The target was a carrier domain-containing protein from Streptomycetaceae.

Target sequence: MAELTEPGEPPRPSRPAAPRGPAASAGPGDPGALTGLVADVLRTPVEEVTEETGPATTSAWTSLRHVQIVSRVEQVYGIRFTGREARGCRTVGALRAALAGKLGAP

Starting binder sequence: EEEEEEEEEELIRIFIRIFKKNVEKIIKRVIRRNPEAGELARQILELIERWIRDIEEEDEAEDREDVIAYILEIIAVIAELKALVKA

Computed backbone of the complex, before any changes:
Amino acid sequence: MAELTEPGEPPRPSRPAAPRGPAASAGPGDPGALTGLVADVLRTPVEEVTEETGPATTSAWTSLRHVQIVSRVEQVYGIRFTGREARGCRTVGALRAALAGKLGAP
Amino acid sequence: EEEEEEEEEELIRIFIRIFKKNVEKIIKRVIRRNPEAGELARQILELIERWIRDIEEEDEAEDREDVIAYILEIIAVIAELKALVKA
């Protein structure tokens, strides 16, 4: 659905009075985007995914799903983790921090 | 003494090289035999190759526990992939 989303002009001004809130980030700064991505791969309700969700806290986060999550993040955000970064992201919080570093690094 | 540590590190590097070849062979076999799982297997291969490259490029500073952790995770991924396509 590109017509209302990010192409930059949601003609359904439909949301004129619905400010995005303070984090009107157009990209990876949206905390919900990463959470939703993880929930989708794990097939877990998004409300069950927290910053502490990871292989140690969630049996759904298997080694195979870990690879899928990392690959999906790289694809969605247009970045590439090193192998060390990919292995070291053992929670949603760690993954978010690593992603922020990739996107905000000068 | 110090020579034993250098020999052990060399043996570890040889093991990693052999391990990489076997992992690649296994995943390529999965792709060949299971076209419907080929995209997933290709994604796994690409990421695993990056994990192995990190091990190979940081051999002098690499903690043995980190190398073991990489290997164990790769083995677990392969086992899961084989179970998923198995039959």
């Amino acid at each position: 659905m590109a017509e209302l989303t990010e192409p930059g002009e949601p003609p359904r001004p439909s949301r004129p009075a619905a400010p995005r809130g303070p984090a009107a980030s157009a990209g990876p700064g949206d905390p919900g985007a990463l959470t939703g991505l993880v929930a989708d791969v794990l097939r877990t309700p998004v409300e069950e995914v927290t910053e502490e969700t990871g292989p140690a806290t969630t049996s759904a986060w298997t080694s195979l799903r870990h690879v899928q999550i990392v690959s999906r993040v790289e694809q969605v955000y247009g970045i590439r983790f090193t192998g060390r970064e990919a292995r070291g992201c053992r929670t949603v919080g760690a993954l978010r921090a690593a992603l922020a570093g990739k996107l905000g690094a000068p | 003494e110090e020579e034993e540590e250098e020999e052990e590190e060399e043996l570890i590097r040889i093991f990693i090289r052999i391990f990489k070849k076997n992992v690649e062979k296994i995943i390529k076999r999965v792709i060949r035999r299971n076209p419907e799982a080929g995209e997933l297997a290709r994604q796994i291969l690409e990421l695993i190759e990056r994990w192995i490259r990190d091990i190979e490029e940081e051999d002098e500073a690499e903690d043995r526990e980190d190398v073991i952790a990489y290997i164990l995770e790769i083995i677990a991924v392969i086992a899961e992939l084989k179970a998923l396509v198995k039959a």

All structures, and all judgments of whether binding rose, fell or held, were computed rather than measured.

## Mutant 1: Q43→E/L72→Q

Taking on Q43→E/L72→Q brought no predicted change in binding, so the starting design was kept. In the binder's second helix, Q43 had only grazed target S71, and glutamate just as lightly brushed S71 and Q75. Position 72, in the third helix, made no stable contact either way.

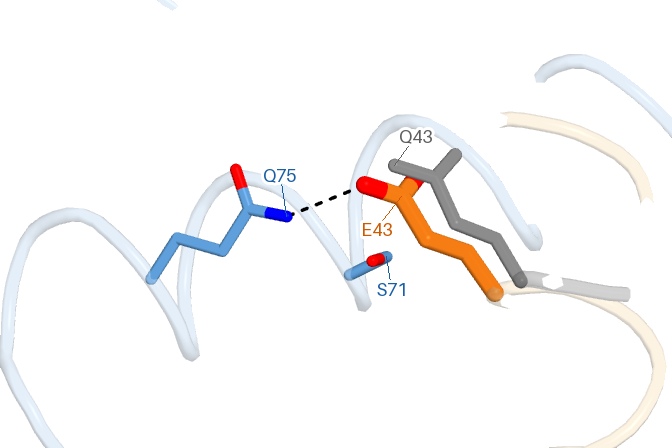
Q43→E beside target S71 and Q75, with the old side chain gray, the new one orange and target residues blue. The close-ups each come from a single predicted structure, whose polar contacts are dashed; a bond that most other predictions lack is treated as absent in the text.

## Mutant 2: I44→V/A61→D/L72→Q

With I44→V/A61→D/L72→Q, the binder's modelled hold tightened, making this the best design so far. I44 had packed against target L64 and V67; the shorter valine hardly reached them, while binder L40 gained contact with L64. Loop position 61 and position 72 stayed off the interface. The contacts did not clearly explain the gain.

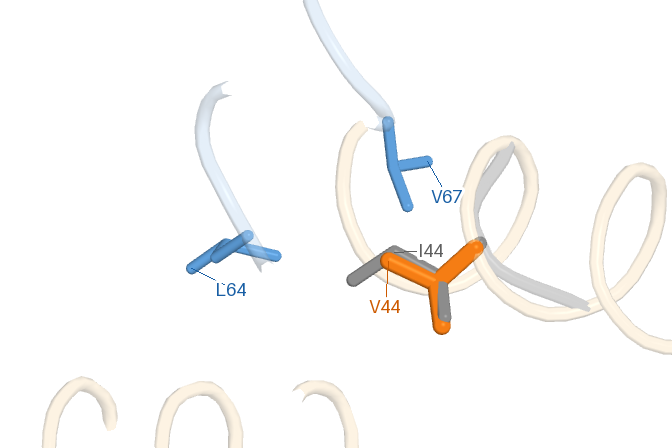
I44→V with target L64 and V67.

## Mutant 3: R50→W/E80→L

Introducing R50→W/E80→L sharply lowered predicted affinity and left no reliable binding pose. Binder R50, in the second helix, had formed a salt bridge with target E74, hydrogen-bonded to the F81 backbone and lain against target R80 despite their like charges. Binder E80, in the third, had hydrogen-bonded to target T62 and the L64 backbone. Neither replacement could plausibly reproduce this polar network.

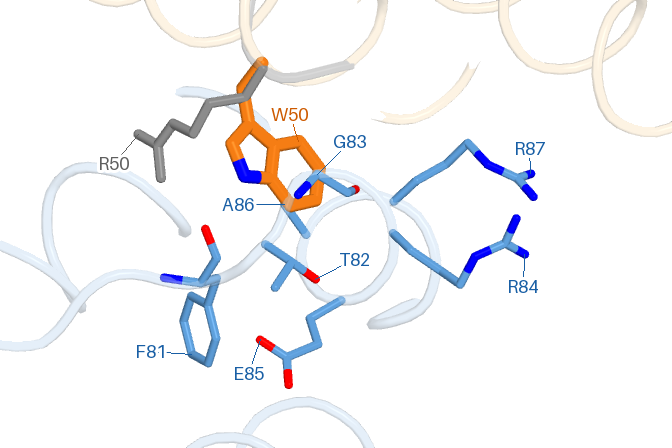
R50→W laid onto the earlier pose, with target F81 through R87.

## Mutant 4: L40→Y/R50→Y/E58→Y

Taking on L40→Y/R50→Y/E58→Y caused a large predicted loss of binding, with no trustworthy pose. Along the second helix, bulky tyrosines replaced L40, which had packed against target L64 and Q68, and two charged residues: R50, paired with target E74, and E58, paired with target R84. Their separate effects were unknown.

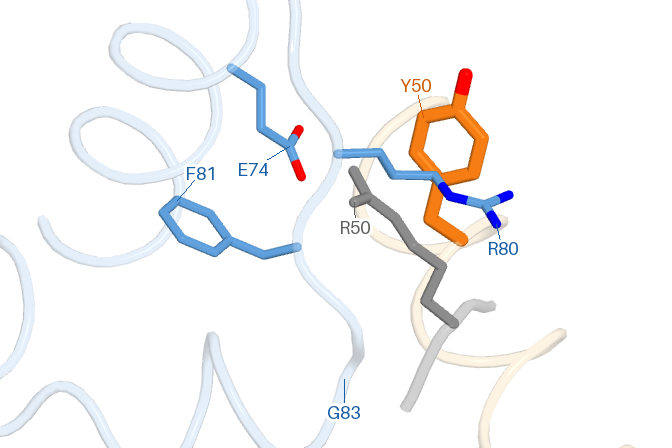
R50→Y with target E74, R80, F81 and G83.

## Mutant 5: E58→I/E80→R

With E58→I/E80→R, the computed hold tightened, and this became the best design so far. I58 only skimmed target R84, whose salt bridges to binder E58 and E62 both disappeared. The binder's new R80 still packed against target T62 and L64, without glutamate's hydrogen bonds. Those polar contacts seemed dispensable, though losing them did not explain the improvement.

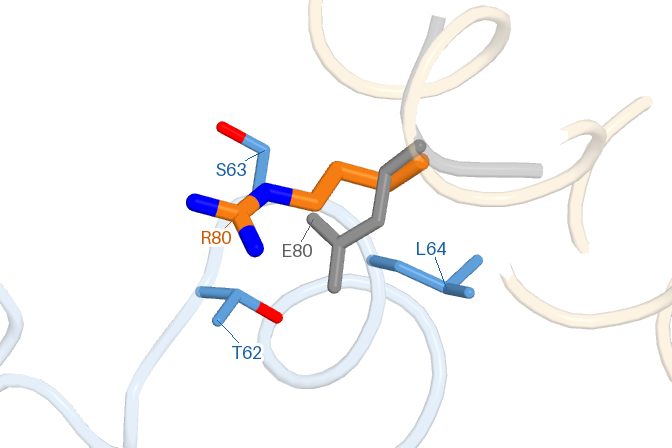
E80→R with target T62, S63 and L64.

## Mutant 6: L40→Q/R50→E/Y70→E

Introducing L40→Q/R50→E/Y70→E greatly reduced predicted affinity, and no dependable pose emerged. Polar side chains replaced L40 and the third helix's Y70, which had rested against target L64/Q68 and R87 respectively. The charge reversal at 50 would also have set an acid opposite target E74, probably turning attraction into repulsion.

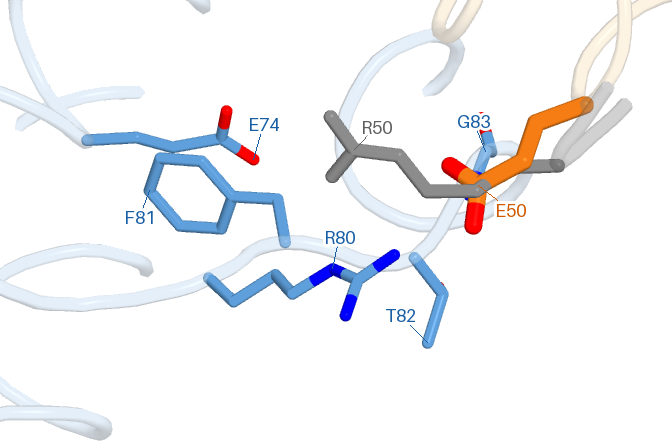
R50→E with target E74 and R80 through G83.

## Mutant 7: Y70→V

Taking on Y70→V alone weakened predicted binding. Valine still touched target R87, and despite small gains elsewhere, binder R50 stopped packing against target R80. A broad aromatic ring probably covered the long side chain of R87 better than a small branched residue could.

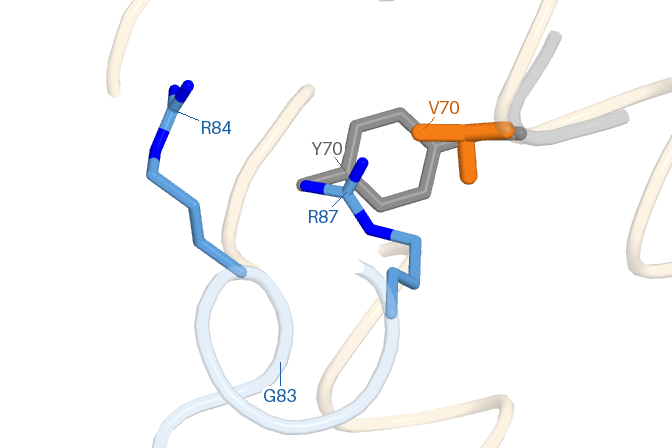
Y70→V with target G83, R84 and R87.

## Mutant 8: D66→W/R80→E

With D66→W/R80→E, the modelled hold loosened. D66, in the binder's third helix, had formed salt bridges with target R84 and R87; tryptophan merely leaned on R84. Restoring glutamate at 80 recovered hydrogen bonds to target T62 and the nearby backbone. These may have been too little to offset the lost charge pairs, although neither mutation was tested alone.

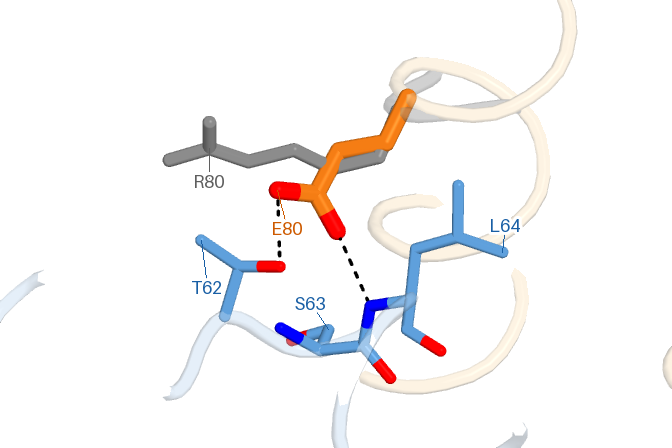
Binder R80→E with target T62, S63 and L64.

## Mutant 9: A37→Y

Introducing A37→Y raised predicted affinity, giving a new best design so far. Neither alanine nor tyrosine at this loop position touched the target consistently, so the contacts offered no explanation.

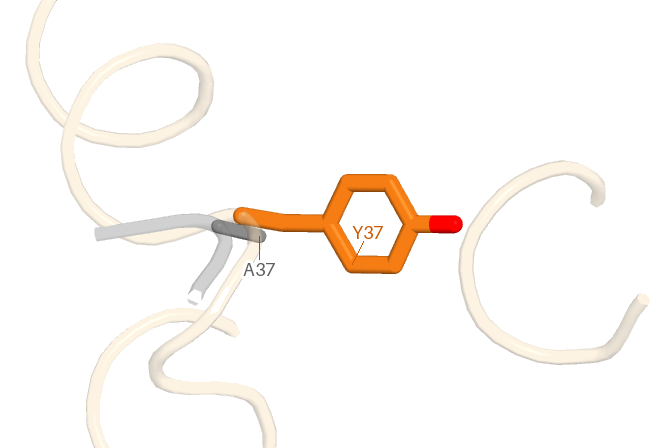
A37→Y, with no target residue close enough to draw.

## Mutant 10: R50→D/D54→E/D66→Q

Taking on R50→D/D54→E/D66→Q led to a steep predicted loss of binding and no credible pose. Aspartate at 50 could not pair with target E74, and neutral Q66 could not form salt bridges with target R84 and R87. These likely losses obscured any effect of lengthening D54, which had hydrogen-bonded from the second helix to the R84 backbone.

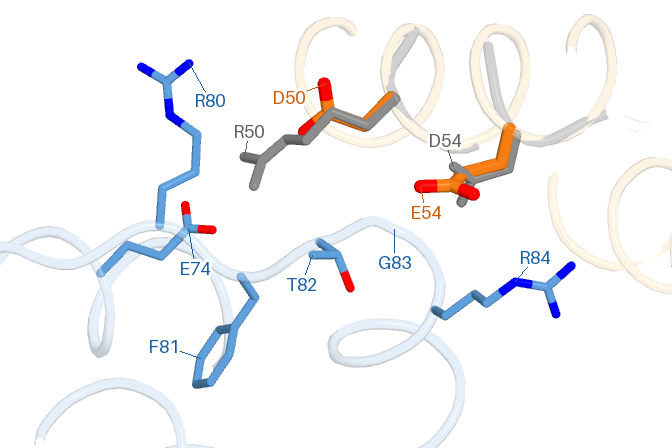
R50→D and D54→E laid onto the earlier pose, with target E74 and R80 through R84.

## Mutant 11: E3→P/E36→G

With E3→P/E36→G, the computed hold was essentially unchanged, and the mutations were not kept. Position 3, in the first helix, and position 36, in a loop, lacked lasting target contacts before and after.

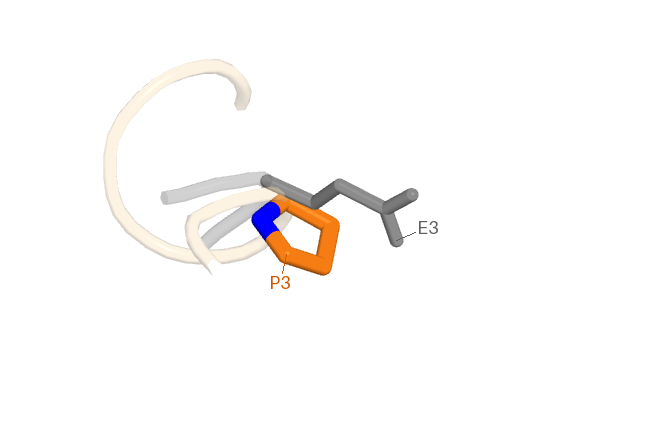
E3→P, with no target residue close enough to draw.

## Mutant 12: L47→R/A69→L

Introducing L47→R/A69→L lowered predicted affinity substantially. L47, in the second helix, had packed against target V67 and A86. Arginine kept V67, hydrogen-bonded to S71 and paired with E74, but lost A86. In the third helix, L69 pressed on target R87, which alanine had scarcely reached. Binder W51 meanwhile lost target G83 and R87, suggesting that the new contacts came at the expense of the existing fit.

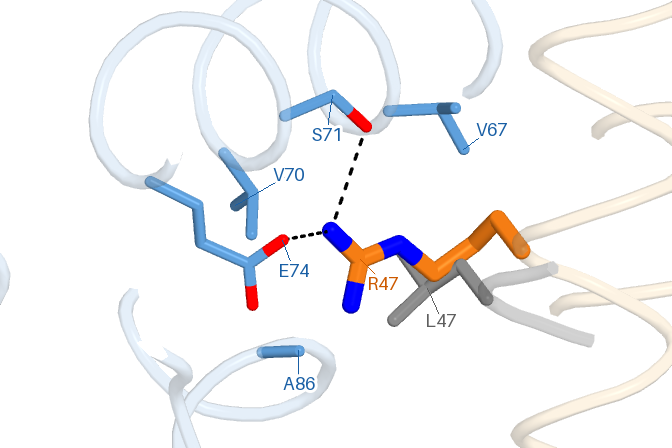
L47→R with target V67, V70, S71, E74 and A86.

## Mutant 13: L81→R

Taking on L81→R produced a large predicted loss of binding. L81, in the third helix, had only brushed target L64, and arginine made no stable contact. The pose shifted, separating binder Q43 from target S71 and binder L47 from A86, and breaking W51's hydrogen bond to the target G83 backbone. A long, charged side chain may have been hard to accommodate at this hydrophobic edge.

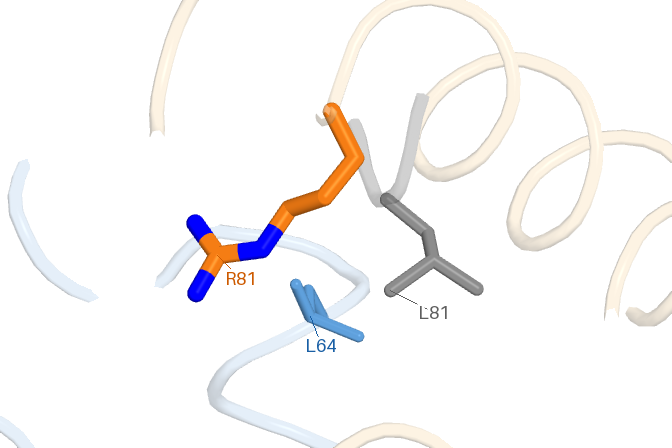
L81→R with target L64.

## Mutant 14: L47→F/A69→W/E73→L

With L47→F/A69→W/E73→L, the modelled hold loosened greatly. F47 reached target V70 and S71 as well as V67 and A86, and W69 lay against target R87, which binder W51 lost. E73 had grazed target S63 and H66; leucine grazed only S63. The larger residues added contacts but perhaps crowded the interface.

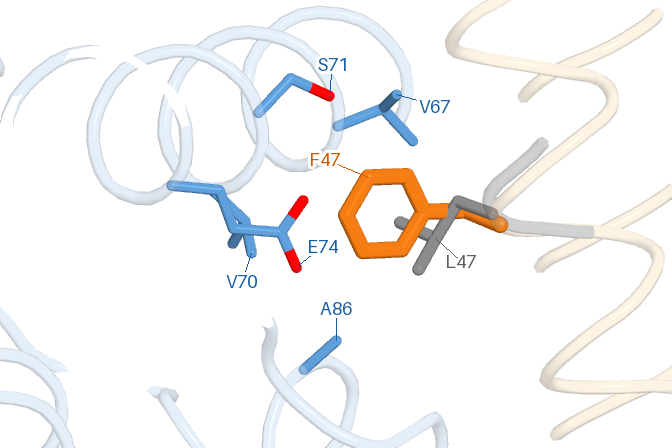
L47→F with target V67, V70, S71, E74 and A86.

## Mutant 15: R50→Q/A69→Y

Introducing R50→Q/A69→Y cut predicted affinity severely, leaving no reliable pose. Glutamine could still donate hydrogen bonds but lacked the charge to pair with target E74. Tyrosine again put bulk at 69, beside target R87, so either mutation could have contributed.

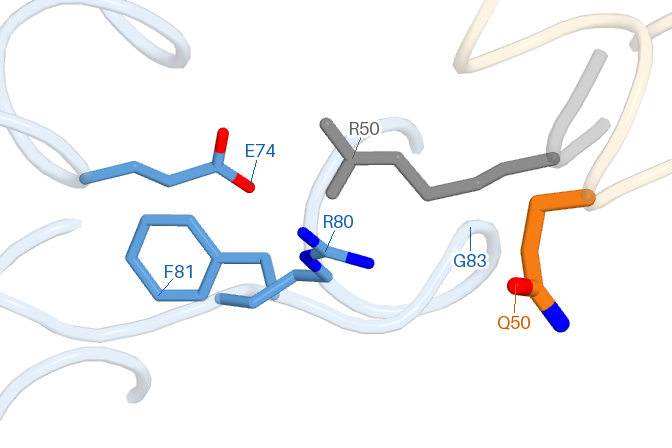
R50→Q laid onto the earlier pose, with target E74, R80, F81 and G83.

## Mutant 16: L40→A/Q43→E

Taking on L40→A/Q43→E made predicted binding far weaker. Alanine gave up leucine's packing against target L64 and Q68, touching L4 near the target's N-terminus instead. Q43 had rested on target S71, whereas glutamate only skimmed S71 and Q75. Since Q43→E had been tolerated in mutant 1, the lost leucine was the likelier cause.

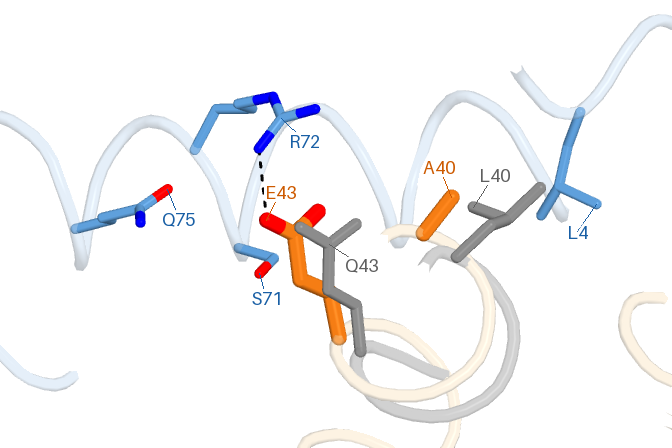
Q43→E and L40→A, with the old binder laid onto the new pose, near target L4, S71, R72 and Q75.

## Mutant 17: L47→E/D66→E

With L47→E/D66→E, the computed hold loosened drastically, and no convincing pose remained. E66 preserved the charge that had paired with target R84 and R87, though with a longer reach. E47 looked more disruptive, putting an acid where leucine had met nonpolar target V67 and A86.

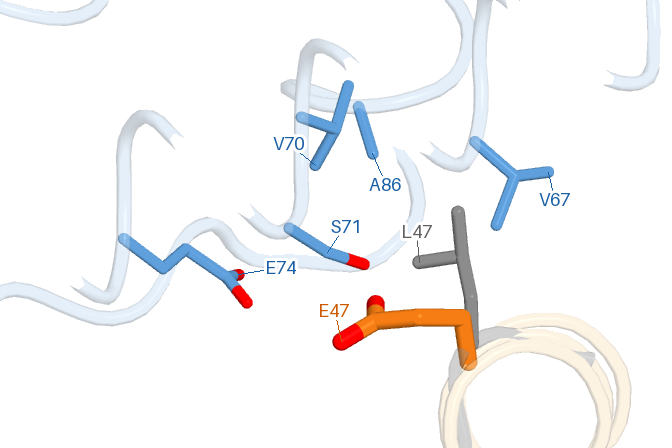
L47→E laid onto the earlier pose, with target V67, V70, S71, E74 and A86.

## Mutant 18: D54→E/A76→S

Introducing D54→E/A76→S raised predicted affinity, and this became the best design so far. E54 kept the hydrogen bond to the target R84 backbone, and its extra length added a salt bridge with R84 and packing against G83 and R84. In the third helix, A76 had hydrogen-bonded to target S63 through its backbone; serine bonded through its side chain. Either may have helped, despite lost packing by binder W51 and L84.

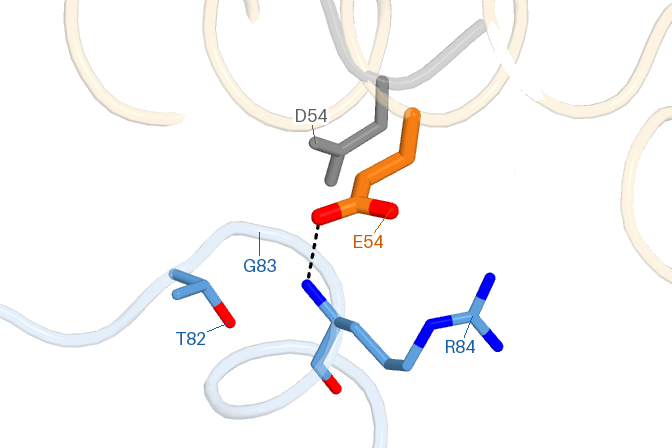
D54→E with target T82, G83 and R84.

## Mutant 19: Q43→E/S76→D

Taking on Q43→E/S76→D weakened predicted binding, so both were dropped. Position 43 still lay against target S71, and D76 still hydrogen-bonded to target S63. The contacts did not explain the loss, though charges beside these neutral serines may have carried a desolvation cost.

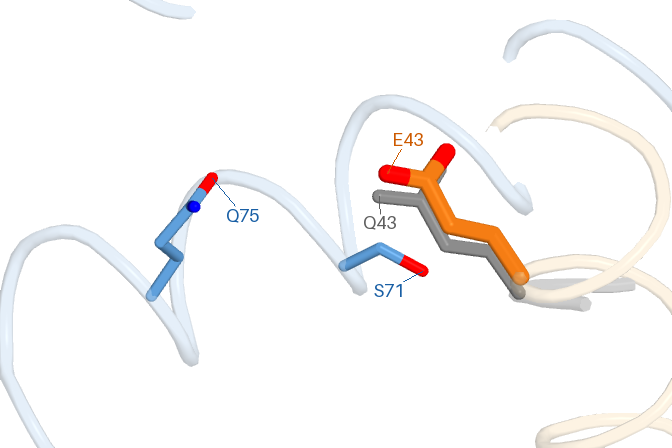
Q43→E with target S71 and Q75.

## What the predictions favored

Mutant 18 was the best overall, with a confidently modelled interface and far stronger predicted binding than the start. It carried A37→Y/I44→V/D54→E/E58→I/A61→D/L72→Q/A76→S/E80→R.

Final binder sequence: EEEEEEEEEELIRIFIRIFKKNVEKIIKRVIRRNPEYGELARQVLELIERWIREIEEIDEDEDREDVIAYIQEIISVIARLKALVKA

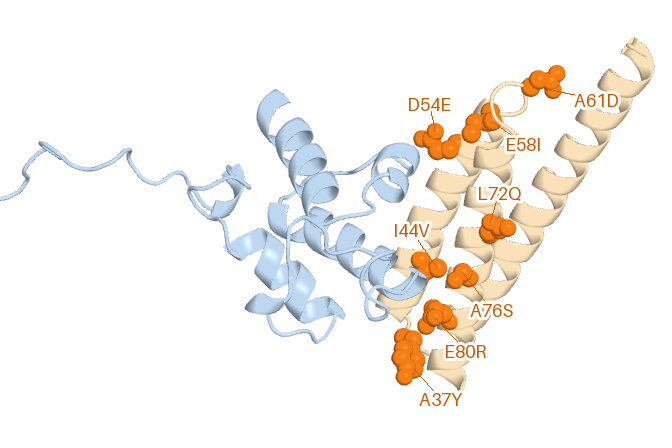
The final complex, with the target pale blue, the binder pale orange and side chains that differ from the start as orange spheres.

The predictions favored a binder whose second and third helices combined moderate hydrophobic bulk with well-placed charges. Leucines suited position 40, against target L64 and Q68, and position 47, against V67, V70 and A86. W51 covered target G83 and V77 met S63 and V67, though neither was varied. Tyrosine outperformed valine at 70, against target R87.

Arginine was favored at 50, facing target E74 and the F81 backbone: every mutant replacing it lost its pose, although each carried other mutations too. The target's arginines were met by binder acids, with E46 at R80, E54 at R84, D66 at R87 and E73 at R90. Neutral polar Q43 and S76 suited target S71 and S63, and arginine at binder position 80 packed against target T62 and L64.

The predictions disfavored arginine at 81 and, less certainly because the mutations came in groups, charge or extra bulk at 47, large residues at 69 and loss of leucine at 40. Added contacts alone did not reliably improve predicted binding.